# Interface variants of a minibinder against a Rhizobium DUF3861 family protein

The target is a DUF3861 family protein from Rhizobium.

Target sequence: MSNKYRVILQHIADSGEGSRQGRTLQFDIVGHDDIIDIADIVRTKAIVPDDEASVLAVGMKLLGQVVLKHRKELAFADFWPHFESFLRSVKRSV

Starting binder sequence: MKLTEEQLERIRELAAEIVAEADKSGVGEELAKKLEALVSEVKETGKATAFIEFLYDFEFEAYFYNPGMDPNSDVFDEIVDILQEVQ

The two are predicted to dock like this:
């Protein structure tokens, strides 16, 4: 069963200019596994502080969906081997 | 467009490689059932979007947190290439 998530990035503060506060960027993503499980995996590996584990997990999931789809395209082809190496490094971490 | 018999046979060969790798983590039988259901959906509807999305999600999970798996991106890419010709 697929999981569906809504990602909302909301601008919540700046130098007091109210014209930008409350602006959002929103999109939906679909994942086979629970993003909470991914964050727990990252947290147990202790490669970043605990409060960064969710940031890294969400970031890796979002970036990974795009990179994997486009990995043979010019803009991503040179990057893909490095991203693959990073994913494998995170998996191997204890 | 629809899968040719040659394309279908090739997809099943490649899917068997992915299933064999998933068996190292104990999830190969479940994966095989899922992949065959996705093949049937493409045959019945001519739409491959769900199959392609599943392949990318599963491949990411294999790289990141399926223990014992060593995914081969060439296998996933070839299946996706065939499926993109259909839709």
């Amino acid at each position: 069963m697929s999981n569906k998530y809504r990602v909302i990035l909301q601008h919540i503060a700046d130098s007091g200019e109210g014209s930008r506060q409350g602006r959002t960027l929103q999109f939906d993503i679909v994942g086979h596994d629970d993003i909470i499980d991914i964050a727990d995996i990252v947290r147990t590996k202790a490669i970043v502080p605990d409060d960064e584990a969710s940031v890294l997990a969400v970031g890796m999931k979002l970036l990974g969906q795009v990179v994997l789809k486009h990995r043979k395209e010019l803009a991503f082809a040179d990057f893909w081997p490095h991203f693959e190496s990073f994913l494998r490094s995170v998996k191997r971490s204890v | 467009m629809k899968l040719t018999e040659e394309q279908l046979e090739r997809i099943r060969e490649l899917a068997a490689e992915i299933v064999a790798e998933a068996d190292k983590s104990g999830v190969g039988e479940e994966l095989a059932k899922k992949l065959e259901a996705l093949v049937s959906e493409v045959k019945e509807t001519g739409k491959a979007t769900a199959f392609i999305e599943f392949l990318y999600d599963f491949e990411f999970e294999a790289y990141f947190y399926n223990p014992g798996m060593d995914p081969n991106s060439d296998v996933f890419d070839e299946i996706v290439d065939i499926l993109q010709e259909v839709q």

All structures and effects on binding reported here come from computation rather than experiment.

## Helix 3, helix 4 and the connecting loop

The first trial takes the starting binder as its template and changes tyrosine 65 to lysine and serine 73 to glutamine. Tyr65, in helix 3, hydrogen-bonds to target Asp33 and rests against Ile38 and Ile41; Ser73, in helix 4, shares a backbone hydrogen bond with target Arg71. The mutations leave predicted binding about the same, and the template stays. Lys65 forms a salt bridge with target Asp33 but loses Ile38, while Gln73 hydrogen-bonds to target Trp80, so gains and losses may cancel.

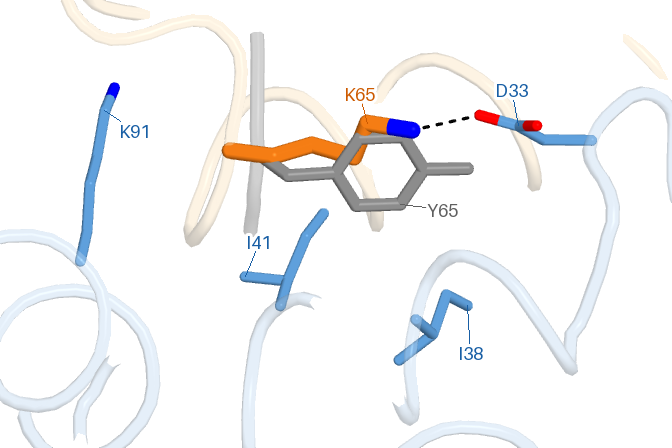
Tyrosine 65 to lysine, with the old side chain gray, the new one orange, and target Asp33, Ile38, Ile41 and Lys91 blue. The close-ups each come from a single predicted structure, whose polar contacts are dashed; the text goes by what most predictions agree on, which may be fewer bonds.

In helix 4, the next trial changes phenylalanine 76 to alanine and aspartate 81 to proline. Phe76 grazes target Arg71, and Asp81 forms a salt bridge with target Lys72. The variant's predicted affinity comes out behind the template's. It cannot be placed reliably on the target; lost charge pairing, lost bulk or a proline-distorted helix could each contribute.

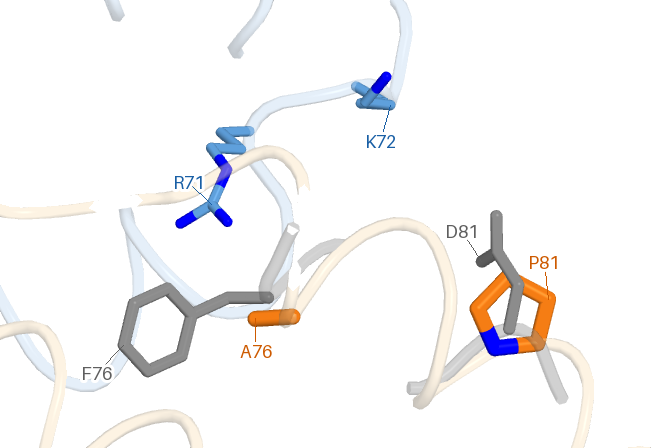
Phenylalanine 76 to alanine and aspartate 81 to proline, near target Arg71 and Lys72.

Asparagine 66 to leucine alters a loop residue that only brushes target Lys91. This binder is a far weaker predicted hit than the template. No dependable pose emerges, and so slight a contact does not explain the loss, although asparagine may help shape the loop.

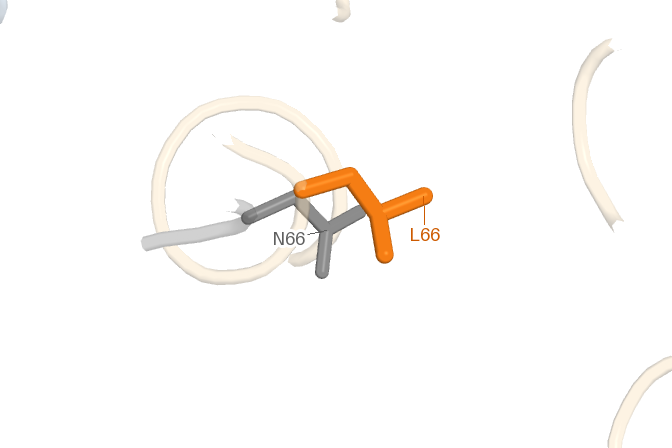
Asparagine 66 to leucine, with no target residue close enough to show.

Aspartate 57 to serine replaces the helix 3 salt-bridge partner of target Lys61. Carrying it, the binder is expected to bind far more weakly. Its placement is uncertain, but a short, neutral serine probably cannot stand in for the carboxylate.

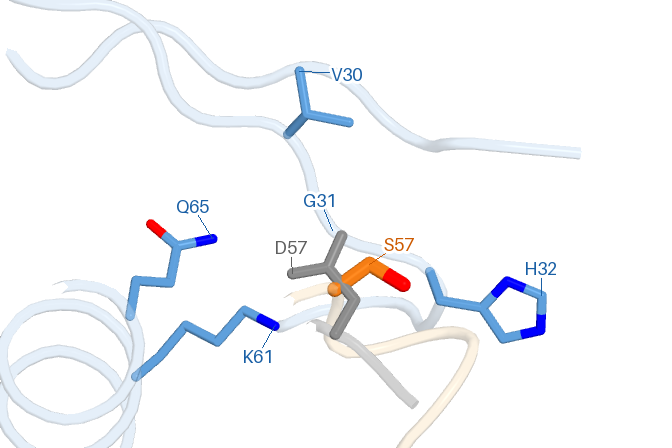
Aspartate 57 to serine, overlaid on the template's pose, near target Gly31, His32 and Lys61.

Aspartate 77 to tyrosine changes a helix 4 residue that forms a salt bridge with target Arg71 and lies against Lys72. The mutation weakens predicted binding. The new contacts are unresolved, though a bulky, neutral ring plausibly suits this basic patch less well than an acid.

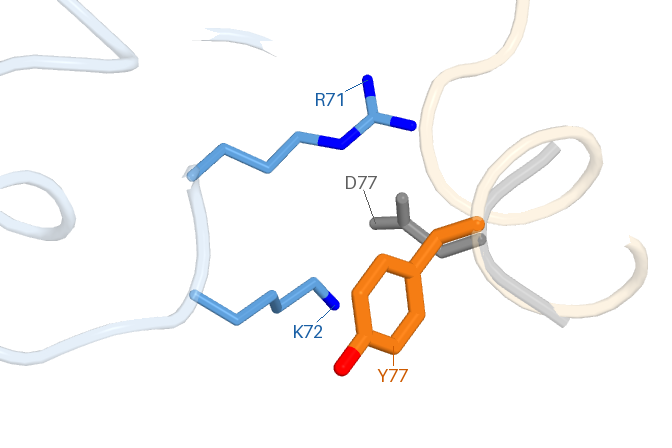
Aspartate 77 to tyrosine, beside target Arg71 and Lys72.

## The end of helix 3 and its neighbors

The next trial changes phenylalanine 64 to leucine and tyrosine 65 to aspartate. Phe64 sits against target Ile38, Val42, Met60 and Val90, while Tyr65 contacts target Asp33, Ile38 and Ile41. Computed affinity comes out ahead, and this variant becomes the template.

Leu64 meets target Met60, Leu87 and Val90, and Asp65 touches target Ile41 and makes a backbone hydrogen bond with Lys91. Binder Glu61 loses both its contact with target His32 and its close like-charge approach to Asp33. A better fit of leucine or reduced repulsion may help, but neither mutation can be credited alone.

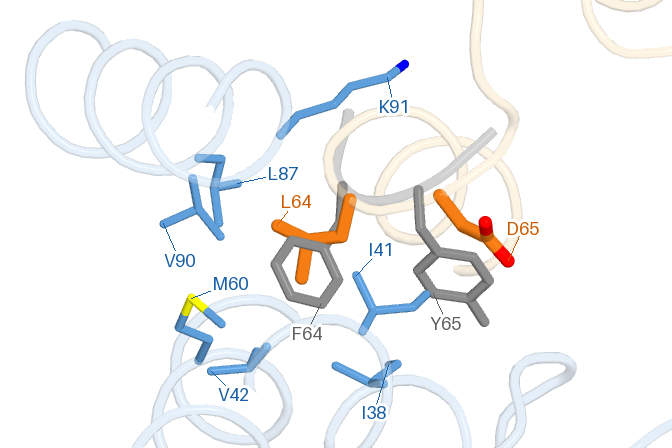
Phenylalanine 64 to leucine and tyrosine 65 to aspartate, among target Ile38, Ile41, Met60, Leu87, Val90 and Lys91.

Methionine 69 to glutamine is then paired with serine 73 to tyrosine. Met69, in the loop, has a backbone hydrogen bond with target Lys91, and Ser73 now lightly touches target Arg71, Trp80 and Glu84. The result is a much weaker predicted hit, with no trustworthy pose. Tyrosine may crowd the site, or glutamine may unsettle the loop.

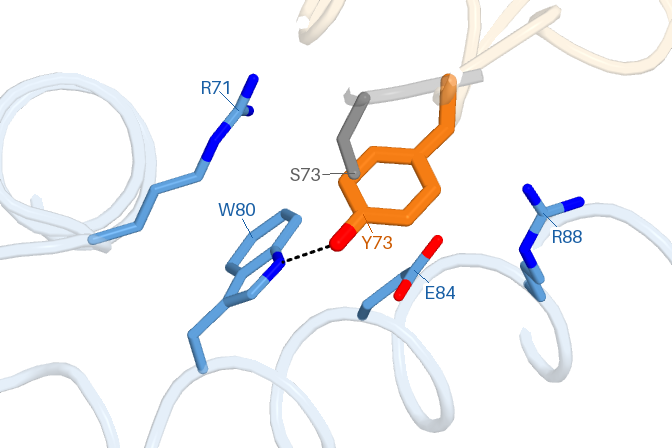
Serine 73 to tyrosine, near target Arg71, Trp80, Glu84 and Arg88.

## The contact faces of helices 3 and 4

Aspartate 57 to tyrosine replaces a residue that, in this template, lies against target Gly31 and His32. With it, the binder is predicted to be far weaker. Tyr57 contacts target His32 and Asp33, binder Phe60 gains target Leu68, and binder Glu61 again nears the like charge of target Asp33. That repulsion and the missing carboxylate may outweigh the added packing.

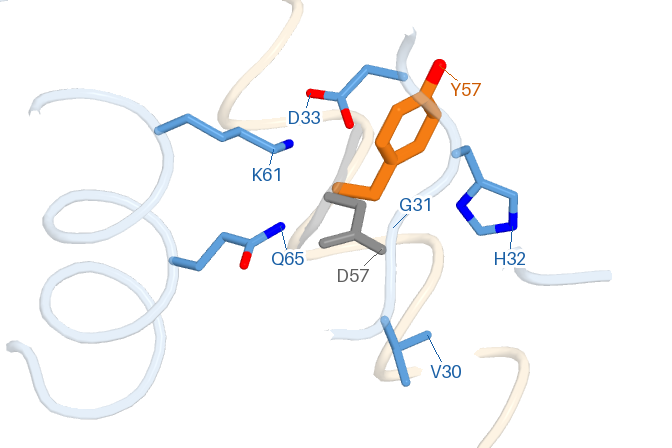
Aspartate 57 to tyrosine, near target Gly31, His32, Asp33 and Lys61.

Another trial combines glutamate 53 to glutamine with aspartate 57 to serine. Glu53 forms a salt bridge with target Lys69, and Asp57 adjoins target Gly31 and His32. Together the mutations make modelled binding much weaker. No reliable complex is obtained, and the earlier result for serine alone suggests that position 57 could account for the drop.

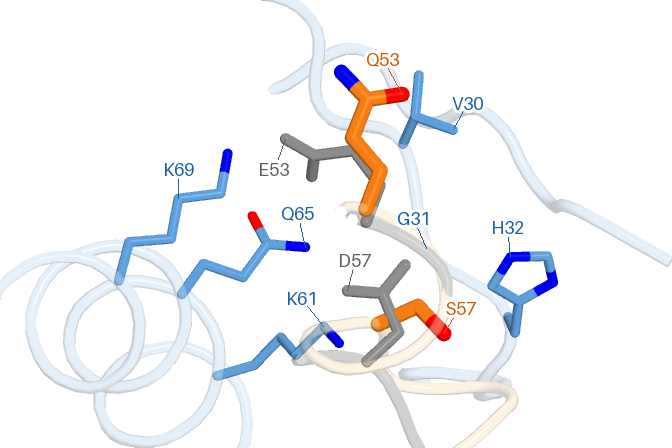
Glutamate 53 to glutamine and aspartate 57 to serine, overlaid on the template's pose, near target His32, Lys61 and Lys69.

Serine 73 to asparagine enlarges a side chain that skims target Arg71, Trp80 and Glu84. Predicted affinity falls behind the template's. Asn73 presses against target Arg71 and Trp80 and hydrogen-bonds to Glu84, so the contacts do not explain the decline.

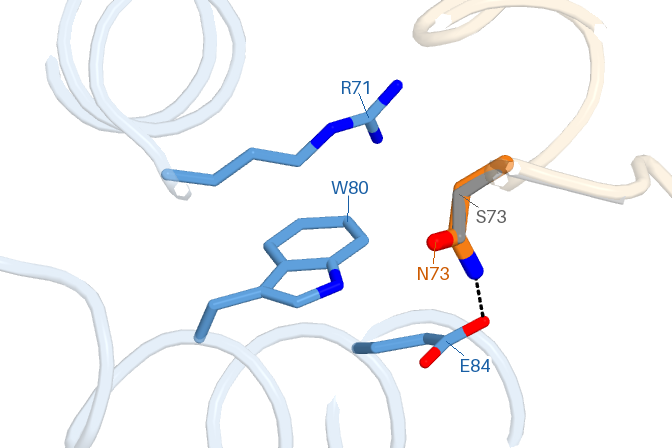
Serine 73 to asparagine, beside target Arg71, Trp80 and Glu84.

Aspartate 57 to threonine is tried with glutamate 59 to glutamine. Asp57 meets target Gly31 and His32, while Glu59 lies along target Leu68 and forms a salt bridge with Arg71. This binder is a far weaker computed hit. Its pose is unsettled; removing two acids that face a largely basic surface is a plausible cause, but their shares cannot be separated.

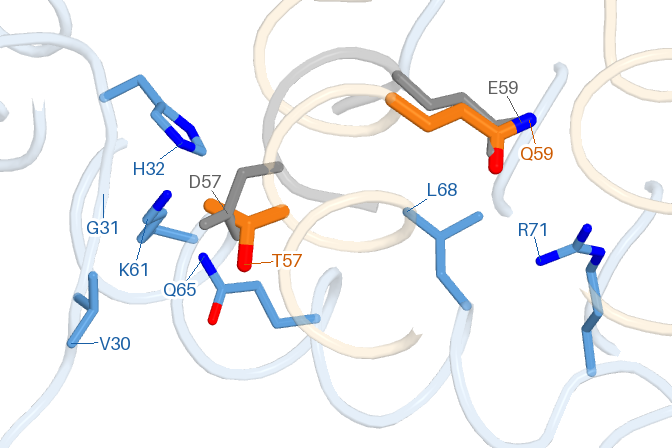
Aspartate 57 to threonine and glutamate 59 to glutamine, near target His32, Lys61, Leu68 and Arg71.

The following trial changes phenylalanine 60 to asparagine and glutamate 61 to valine. Phe60 nestles among target Met60, Lys61, Gly64 and Leu87, and binder Glu61 touches target Asp33. Carrying both, the binder is expected to be much weaker. The complex cannot be modelled with confidence. A small amide probably fails to fill the ring's space over the target glycine, though valine may also contribute.

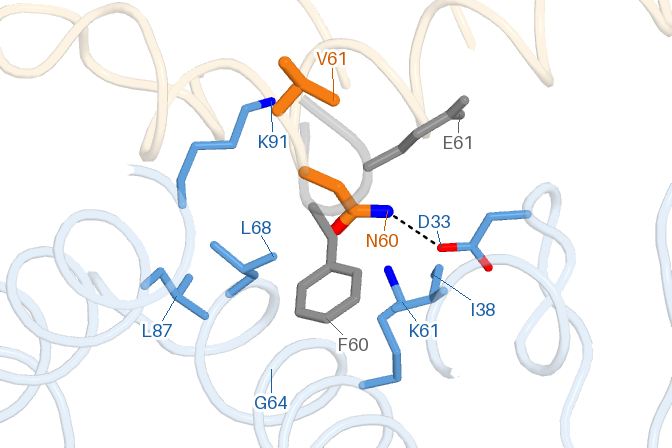
Phenylalanine 60 to asparagine and glutamate 61 to valine, near target Asp33, Lys61, Gly64 and Leu87.

Glutamate 59 to tryptophan replaces the acid that contacts target Leu68 and Arg71. The mutation makes predicted binding weaker. Trp59 lies against target Leu68, Arg71 and Trp80, and binder Ser73 gains a hydrogen bond to target Glu84. However, the salt bridge is gone, and binder Leu64 and Asp77 lose target Leu87 and Lys72, respectively. The aromatic packing apparently does not repay these losses.

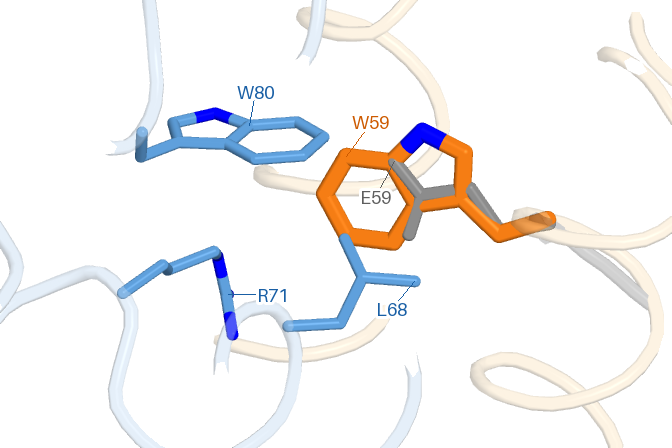
Glutamate 59 to tryptophan, beside target Leu68, Arg71 and Trp80.

Aspartate 77 to serine shortens the residue facing target Arg71 and Lys72. Set against the template, its computed affinity comes out behind. Ser77 offers target Arg71 a hydrogen bond in place of the salt bridge and no longer reaches Lys72. Since tyrosine also fares worse here, charge seems to matter more than size.

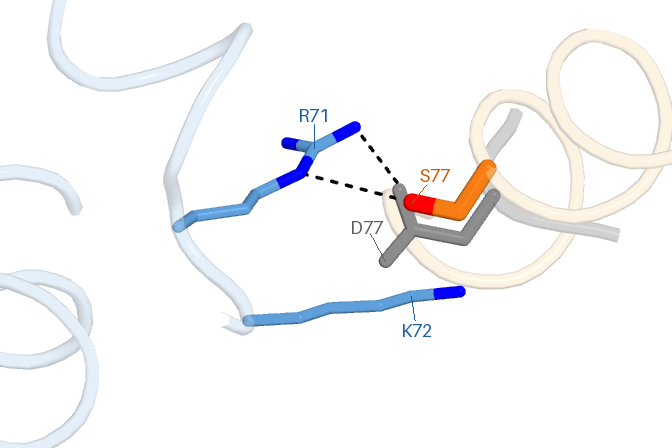
Aspartate 77 to serine, beside target Arg71 and Lys72.

## Around the rim of the interface

Alanine 62 to aspartate is combined with aspartate 81 to tyrosine. Ala62, in helix 3, makes a backbone hydrogen bond with target Lys91, and Asp81 pairs with target Lys72. The variant is a far weaker predicted hit and has no well-defined pose. A charge may fit poorly in alanine's small space, or the lost salt bridge may matter.

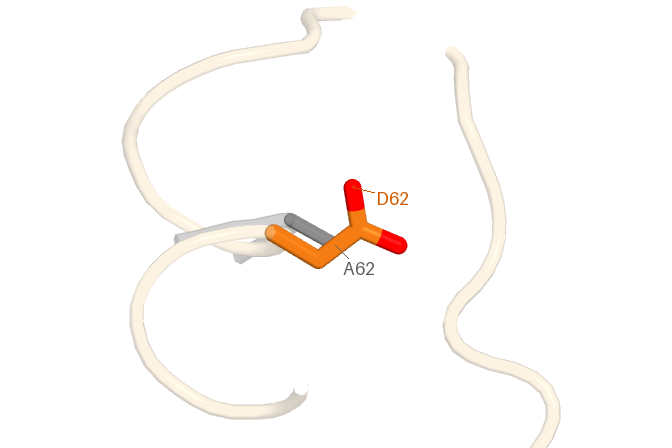
Alanine 62 to aspartate, with no target residue close enough to show.

Aspartate 65 to isoleucine changes the residue that touches target Ile41 and shares a backbone hydrogen bond with Lys91. Carrying it, the binder is predicted to be stronger, and it becomes the template. Ile65 rests on both Ile38 and Ile41 of the target, although binder Leu64 loses target Leu87. A branched hydrocarbon likely suits this nonpolar patch better than a carboxylate, which is costly to shield from water.

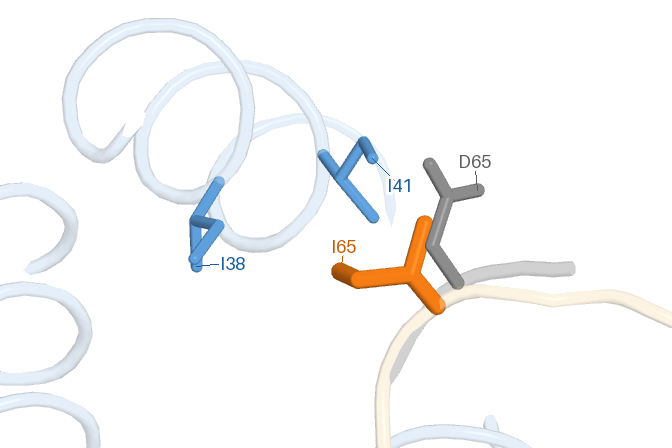
Aspartate 65 to isoleucine, beside target Ile38 and Ile41.

Aspartate 70 to alanine replaces the loop's salt-bridge partner for target Arg88. The mutation makes computed binding far weaker. The variant's placement is unreliable, but the result suggests that this charge pair helps fasten the loop to the target.

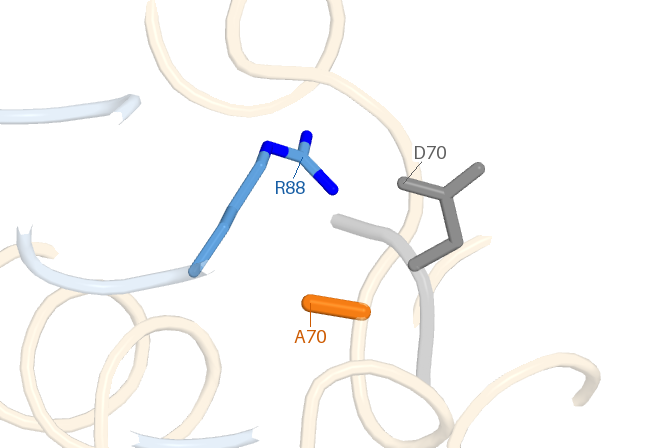
Aspartate 70 to alanine, overlaid on the template's pose, beside target Arg88.

Glutamate 53 to glutamine alters a helix 3 residue with no persistent target contact in this template. Predicted affinity comes out about even, and the template is kept. Gln53 only grazes target Val30, so the charge here appears dispensable in this background.

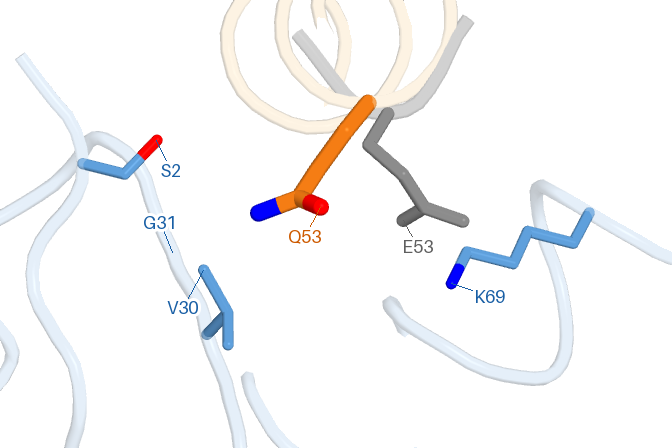
Glutamate 53 to glutamine, near target Val30, Gly31 and Lys69.

## The interface as a whole

The best design carries phenylalanine 64 to leucine and tyrosine 65 to isoleucine. Its interface is modelled with confidence, and its predicted binding is far stronger than that of the starting binder.

Final binder sequence: MKLTEEQLERIRELAAEIVAEADKSGVGEELAKKLEALVSEVKETGKATAFIEFLYDFEFEAYLINPGMDPNSDVFDEIVDILQEVQ

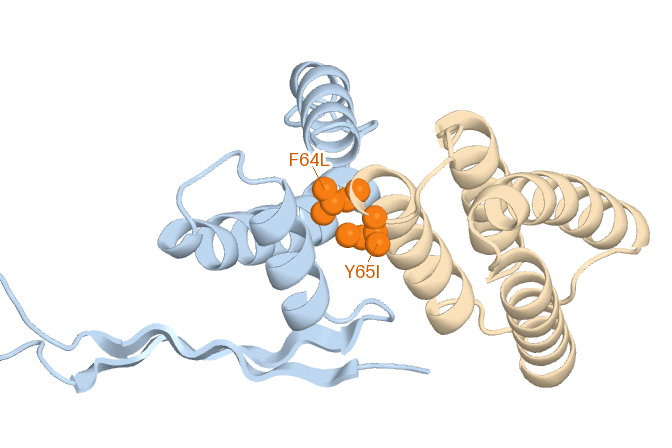
The final complex, with the target pale blue, the binder pale orange and the side chains that differ from the start as orange spheres.

The predictions favor a nonpolar center on binder helix 3. Phe60 covers target Met60, Gly64 and Leu87, Leu64 meets target Met60 and Val90, and Ile65 lies on target Ile38 and Ile41. Binder Phe54, Tyr56 and Tyr63 add aromatic contacts, though no trial tests them.

Around this center, the predictions favor acids opposite the target's basic residues: binder Asp57 with target Lys61, Glu59 and Asp77 with target Arg71, and Asp70 with target Arg88. Asp57 also fits against target Gly31 and His32, which may explain its sensitivity even in a template lacking its salt bridge. Binder Asp81 pairs with target Lys72, but is changed only alongside other mutations.

The predictions disfavor neutral replacements for these acids, even ones that add packing, as well as leucine in place of loop Asn66. They give no reason to enlarge binder Ser73, and they prefer a branched nonpolar side chain to an acid at binder position 65.